The target is Altered inheritance of mitochondria protein 41, a mitochondrial protein from Saccharomycetaceae. The site is a mostly helical surface rich in charged side chains, and the binder is a 65-residue minibinder that meets it with two helices.

Target sequence: MNFMLRRNGGQFQKFGFFIRCNSTESFYSKAILGLKKDLKQAMLAKDDLKKTTIRNMLSTIKNKEIDAKDTKFDEFTLFGIYSKLINQRKDSISDYLKNNREDLAGKEEQELKLIQTYLDSLPIASPQEIDTKVEKFLNDLKEKEGTVPMKDVFSKVDWNTLTKEWKASQSMIKSSIVSKYKNIF

Starting binder: SVRELERRFYRTLYRLQRIVEEAKARVRRRGGGENAEEILEALEYIFMQLAQIERRFRRAIVLLQ

Predicted starting complex, target first:
Amino acid sequence: MNFMLRRNGGQFQKFGFFIRCNSTESFYSKAILGLKKDLKQAMLAKDDLKKTTIRNMLSTIKNKEIDAKDTKFDEFTLFGIYSKLINQRKDSISDYLKNNREDLAGKEEQELKLIQTYLDSLPIASPQEIDTKVEKFLNDLKEKEGTVPMKDVFSKVDWNTLTKEWKASQSMIKSSIVSKYKNIF
Amino acid sequence: SVRELERRFYRTLYRLQRIVEEAKARVRRRGGGENAEEILEALEYIFMQLAQIERRFRRAIVLLQ
């Protein structure tokens, strides 16, 4: 009887704490852990290209975290970083070819392709998907309320909900609205 | 020559990388002792900086030619 009554609240506390620890990981945090995991795999495989490329990516991410001082690191942060790294490699390829360094251009191309796979894995809508959704939103708005000043268009957007549903940053959606506004209104 | 400077740079870089790898291996052989995770992170940060330095050198080669 006494050992059957020795259930204590400590197990409930540990169980509750364990559940809360598993429920709040951001995509940003998961993506960084994924890069670190891929780096470990590249080290085991002795894949020098992958090791170097992923280390460059992680170093750039770390530098951004140090410089930014804000806490808004998300998938759009990674999109910006990866896009910049890709553009740098494109510029390098052009420069290396102009200087007859096809060996270096080839290395840059391989690094570019690897970074592109990580960029493509981000849960972010394409510009075409965003433009299509913006056009529908603006047409629906015009149908309901007639001509609306652009300032008022932005105030009618539920940014928190829309960025999540459309998988697009507020900046991306605003840019598309500005681009499409005069064609619709 | 630019090719000679390039060879000397990569020989030195490779040597540094091997030193950092040996340091990481030494930490792991201690079986995850006190502060092992922090030390391994610091050593990996050095690798990350070496990768950035190597990339900067690759870009600089264009200017040397």
């Amino acid at each position: 009887m006494n050992f059957m009554l020795r259930r204590n609240g400590g197990q409930f506390q540990k169980f509750g704490f364990f559940i809360r620890c598993n429920s709040t990981e951001s995509f940003y945090s998961k993506a960084i852990l994924g890069l670190k995991k891929d780096l470990k795999q590249a080290m085991l495989a002795k894949d020098d290209l992958k090791k170097t490329t992923i280390r460059n990516m992680l170093s750039t991410i770390k530098n951004k975290e140090i410089d930014a001082k804000d806490t808004k690191f998300d998938e759009f942060t990674l999109f910006g970083i990866y896009s910049k790294l890709i553009n740098q490699r494109k510029d390098s390829i052009s420069d290396y070819l102009k200087n007859n360094r096809e060996d270096l251009a080839g290395k840059e191309e391989q690094e570019l392709k690897l970074i592109q796979t990580y960029l493509d894995s981000l849960p972010i809508a394409s510009p075409q998907e965003i433009d299509t959704k913006v056009e529908k939103f603006l047409n629906d708005l015009k149908e309901k309320e007639g001509t609306v000043p652009m300032k008022d268009v932005f105030s009618k957007v539920d940014w928190n909900t829309l960025t999540k549903e459309w998988k697009a940053s507020q900046s991306m959606i605003k840019s598309s609205i500005v681009s499409k506004y005069k064609n619709i209104f | 020559s630019v090719r000679e400077l390039e060879r000397r740079f990569y020989r030195t870089l490779y040597r540094l990388q091997r030193i950092v790898e040996e340091a990481k291996a030494r930490v792991r052989r201690r079986g995850g002792g006190e502060n092992a995770e922090e030390i391994l992170e610091a050593l990996e940060y050095i690798f990350m900086q070496l990768a950035q330095i190597e990339r900067r050198f690759r870009r600089a080669i264009v200017l040397l030619q």

At the outset, binder helix 2 lies across target R55, N56 and S59 and extends toward Y96, K107 and E108. Helix 1 reaches target R101 and D103. All structures and effects on binding here come from computation, with nothing measured at the bench. Each variant is built on the running best and compared with it, and mutations always refer to the binder.

## Variant 1

E6Y, Q52H, E54Q and R55H together are strongly disfavored by the calculation. The parent residues form salt bridges to target R101, K107 and E108, and Q52 hydrogen-bonds to target N56, S59 and T60. No reliable pose emerges. Removing three paired charges plausibly contributes, but the individual costs are unknown.

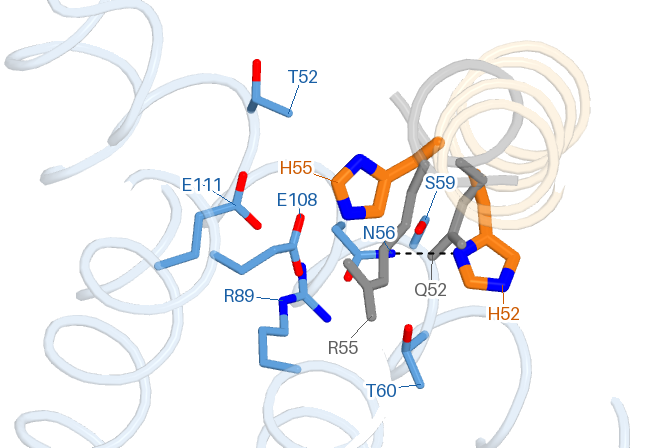
R55H and Q52H near target N56, S59, R89 and E108, with old side chains gray, new ones orange and target residues blue. Each close-up shows one of several predicted models, with close polar atoms joined by dashes; the text counts only contacts that most of the models share.

## Variant 2

The set K24R, E44D, F47H and Q52R underperforms in silico. The first three positions originally sit by target R55, and the new arrangement is uncertain. A shorter acid may reach that arginine poorly, while R52 adds positive charge to an already basic area.

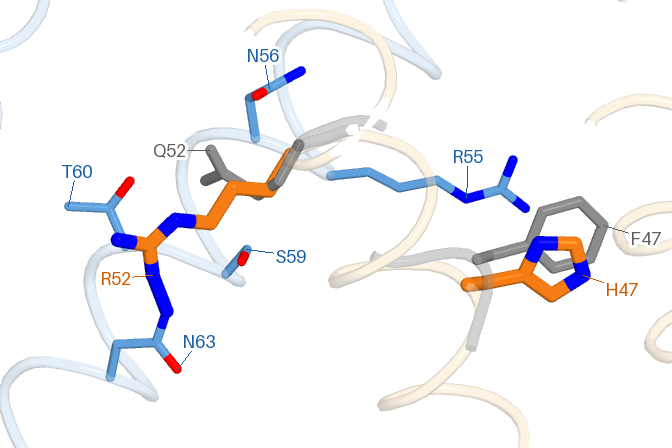
Q52R and F47H beside target R55, N56, S59 and T60.

## Variant 3

Combining E44I, M48W and Q52H is expected to reduce affinity. In a shifted pose, I44 gives up the salt bridge to target R55. W48 packs against target L39, R55 and L58, while H52 retains hydrogen bonding only to N56. Binder R58 also loses target E111. New contacts with target N63 and D95 apparently do not compensate.

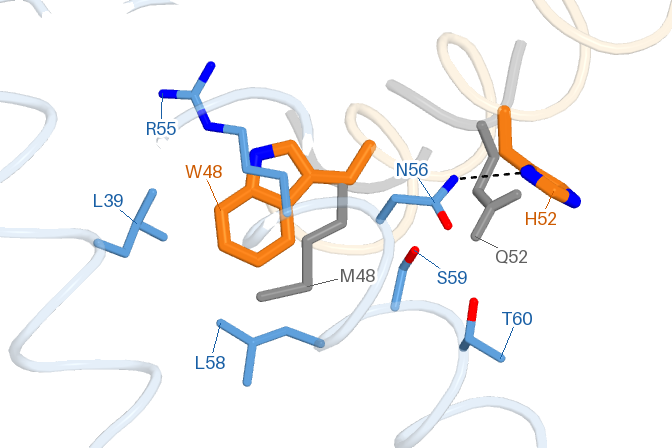
M48W and Q52H among target L39, R55, N56, L58 and S59.

## Variant 4

E44R, E54D and R55K are predicted to be severely damaging as a group. The original residues pair with target R55, K107 and E108, respectively, and the variant cannot be placed reliably. One charge is reversed and two side chains are shortened, so both sign and reach could matter.

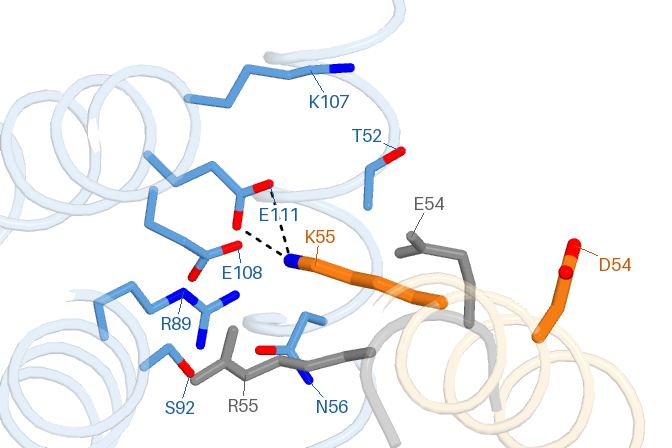
R55K and E54D near target R89, K107, E108 and E111.

## Variant 5

With R3E, Y45W, R55E and R59L, the design underperforms by a wide margin in silico. Binder R3 and R55 had paired with target D103 and E108, Y45 had rested on target K62, and R59 was peripheral. The pose is unresolved, but acids facing those target acids would probably be repelled.

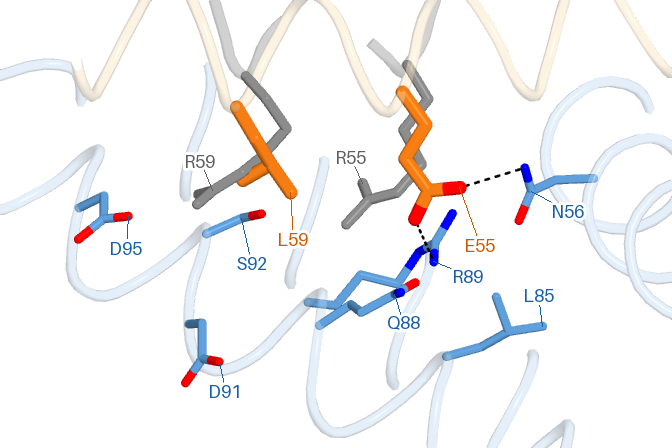
R55E and R59L near target N56, R89, S92 and D95.

## Variant 6

F47W is predicted to be tolerated, with no clear gain. Tryptophan packs on target R55 as phenylalanine did. The pose shifts, adding salt bridges from binder E21 and E41 to target R55 and K62, but losing M48's packing on target L58 and Q52's bonds to target N56. These changes seem to cancel, and F47 stays.

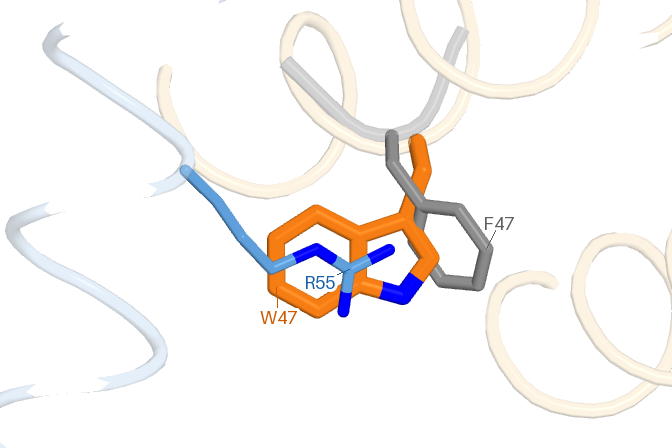
F47W beside target R55, with the old binder laid onto the new pose.

## Variant 7

The calculation neither favors nor disfavors F47D, Q52Y and R59Y. D47 keeps packing on target R55 and adds a salt bridge to it. Y52 only grazes target N56 and S59, and Y59 remains peripheral. The new charge pair may offset Q52's lost hydrogen bonds. The starting design remains the running best.

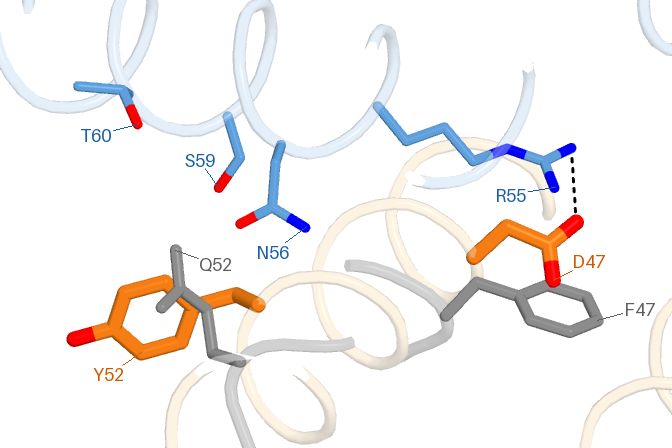
Q52Y and F47D near target R55, N56, S59 and T60.

## Variant 8

E44S, E54D, I61Q and V62E are expected to reduce affinity sharply. Binder E44 and E54 had supplied salt bridges, I61 had brushed target R101 and L104, and V62 had packed on target Y96. No dependable pose is found. Losing an acid and placing charge against a partly hydrophobic patch are both possible causes.

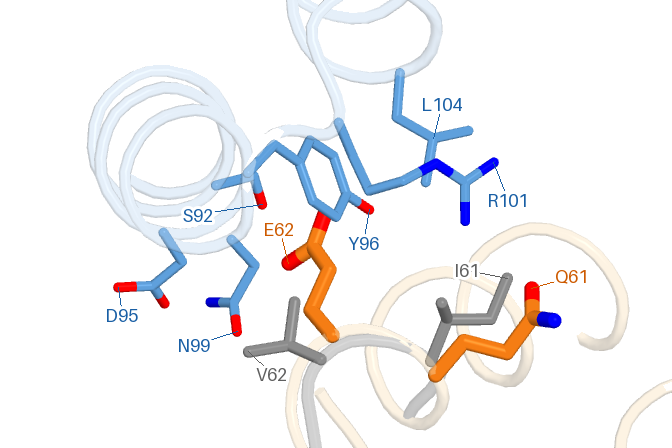
V62E and I61Q near target Y96, N99 and L104, with the variant laid onto the earlier design's pose.

## Variant 9

The calculation disfavors E6W, F47W, Q52S and Q65L, and leaves their contacts uncertain. F47W was neutral alone, and Q65 had scarcely touched the target. Suspicion therefore falls on removing E6's partnership with target R101 and shortening the side chain that reached target N56 and S59.

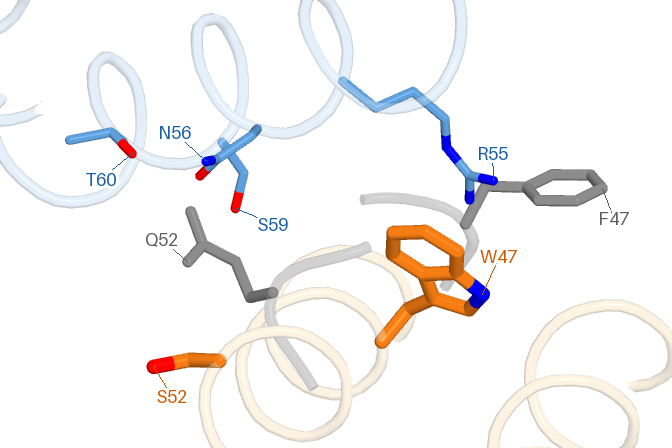
Q52S and F47W beside target R55, N56, S59 and T60.

## Variant 10

E44R, E54R, R58Y and R59K are predicted to be highly damaging together. Arginines replace the acids that paired with target R55 and K107, and tyrosine cannot reproduce R58's salt bridges to target E108 and E111. Charge mismatch is a reasonable inference, though no trustworthy pose confirms it.

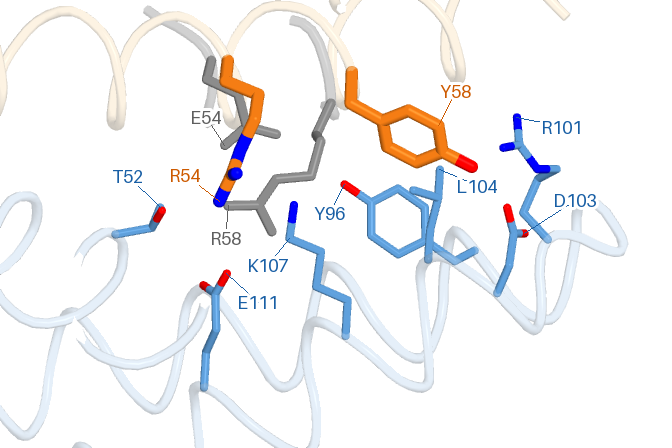
R58Y and E54R near target Y96, K107 and E111, with the variant laid onto the earlier design's pose.

## Variant 11

On its own, E44R underperforms in silico. Glutamate had formed a salt bridge with target R55, so arginine probably turns attraction into repulsion, although the pose is uncertain. This isolates a liability shared by variants 4 and 10, whose larger losses suggest additional harm from their other mutations.

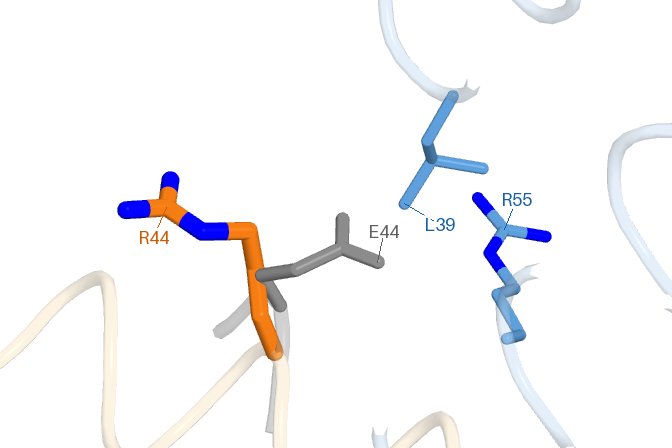
E44R near target L39 and R55.

## Variant 12

R3N, K24F, Y45I and R58K are jointly disfavored by the calculation. N3 lacks the charge that paired with target D103, positions 24 and 45 change beside target R55 and K62, and lysine may not span target E108 and E111 as R58 did. With no settled pose, these remain possibilities.

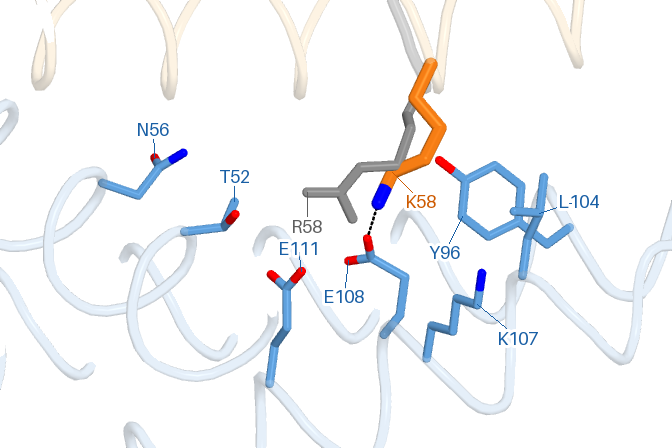
R58K near target Y96, L104, K107, E108 and E111.

## Variant 13

R28E is predicted to be advantageous and becomes the running best. Neither side chain at this helix 1 position makes a steady target contact, and the only addition is binder R58 packing on target Y96. The contacts do not readily explain the gain. A less positive binder may suit the basic part of the site.

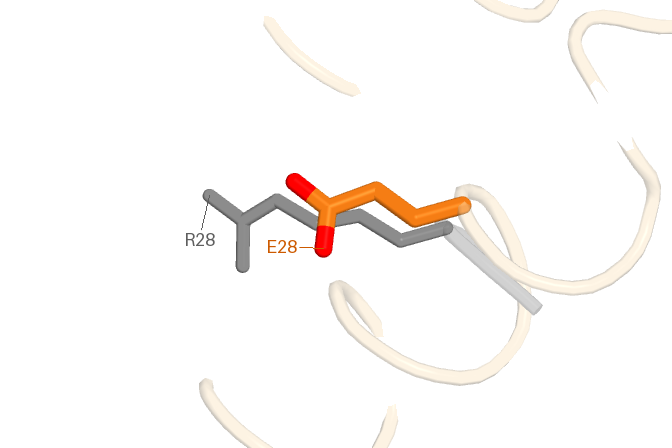
R28E, with no target residue close enough to be drawn.

## Variant 14

E21D, F47G, Q52N and V62F are expected to enhance affinity, and all four are carried forward. The pose shifts. D21, at a position previously without steady contact, packs on target M43 and forms salt bridges with K51 and R55. G47 gives up most contact with that arginine, while N52 keeps hydrogen bonds to target N56 and S59.

F62 extends valine's packing on target Y96 and N99 to D95, R101 and L104, as suits a broad aromatic ring. Binder Y14 and A51 also gain contacts. Removing the side chain at 47 may allow this seating, but no mutation can be credited separately.

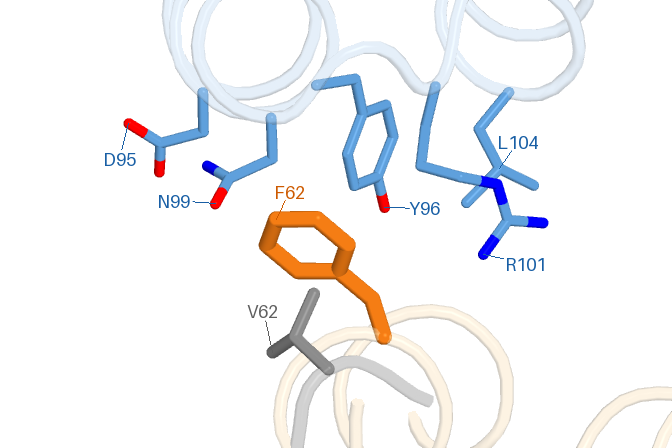
V62F among target D95, Y96, N99, R101 and L104, with the old binder laid onto the new pose.

## Variant 15

Q17E, Y45D and L63P together outperform the running best in silico and are kept. D45 turns a glancing contact with target K62 into a salt bridge, the likeliest benefit. E17 lies near target D48, a like charge, and P63 just brushes target N99. Binder F62 loses its packing on target R101 and L104, so the gain comes with apparent costs.

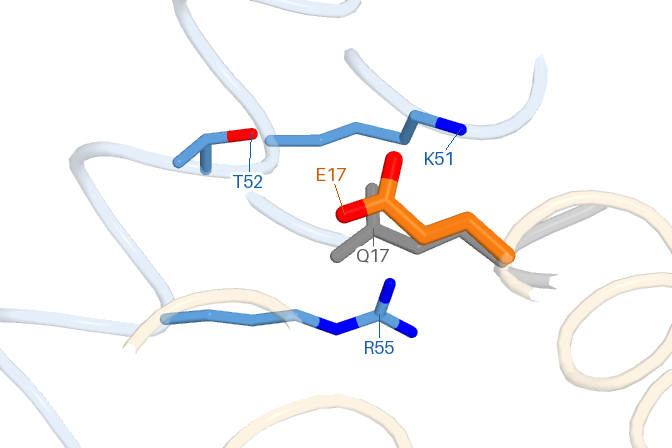
Q17E near target K51, T52 and R55.

## Variant 16

M48Q is predicted to be tolerated, leaving the design about level. Glutamine preserves methionine's packing on target R55, L58 and S59 and adds a hydrogen bond to K62. Binder Y14 gains one to target K107. The cost of burying a polar amide may cancel these additions, and M48 is retained.

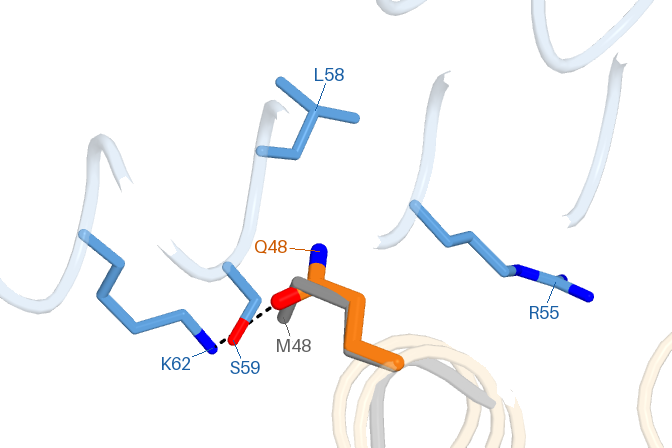
M48Q against target R55, L58, S59 and K62.

## The overall best

Variant 15 is the overall best, carrying Q17E, E21D, R28E, Y45D, F47G, Q52N, V62F and L63P. It far outperforms the start in silico, and its interface is modelled with confidence. In this complex, binder E28 forms a salt bridge with target K40.

Final binder: SVRELERRFYRTLYRLERIVDEAKARVERRGGGENAEEILEALEDIGMQLANIERRFRRAIFPLQ

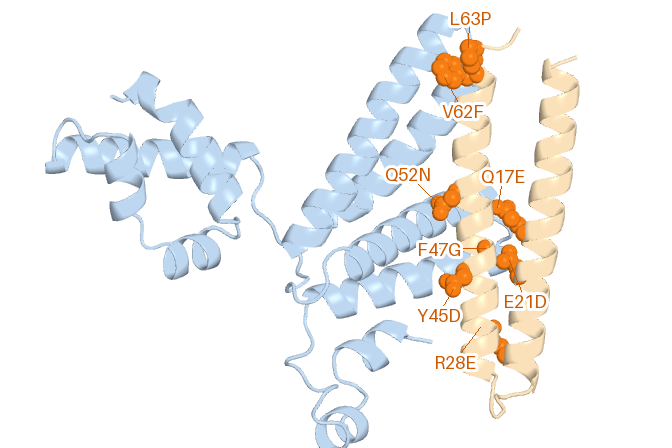
The final complex, with the target pale blue, the binder pale orange and side chains that differ from the start as orange spheres.

## What the target wants

The predictions favor acids facing the target's basic residues: binder D21 and E44 around target R55, D45 at K62, E28 at K40 and E54 at K107. Toward the other end of the site, they favor keeping binder R55 and R58 against target E108 and E111, and binder R3 and E6 against target D103 and R101.

Between these charges, the favored design uses a long, flexible side chain at 48 to pack on target R55, L58 and S59, and an amide at 52 to hydrogen-bond with N56 and S59. An aromatic ring at 62 covers target Y96. Position 47 appears permissive, with tryptophan, aspartate and glycine all present in neutral or improved variants.

The clearest thing to avoid is arginine at 44, which is disfavored even alone. Replacing binder E54, R55 or R58, even conservatively, or putting an acid at 62 also accompanies predicted losses, though only in combination with other mutations.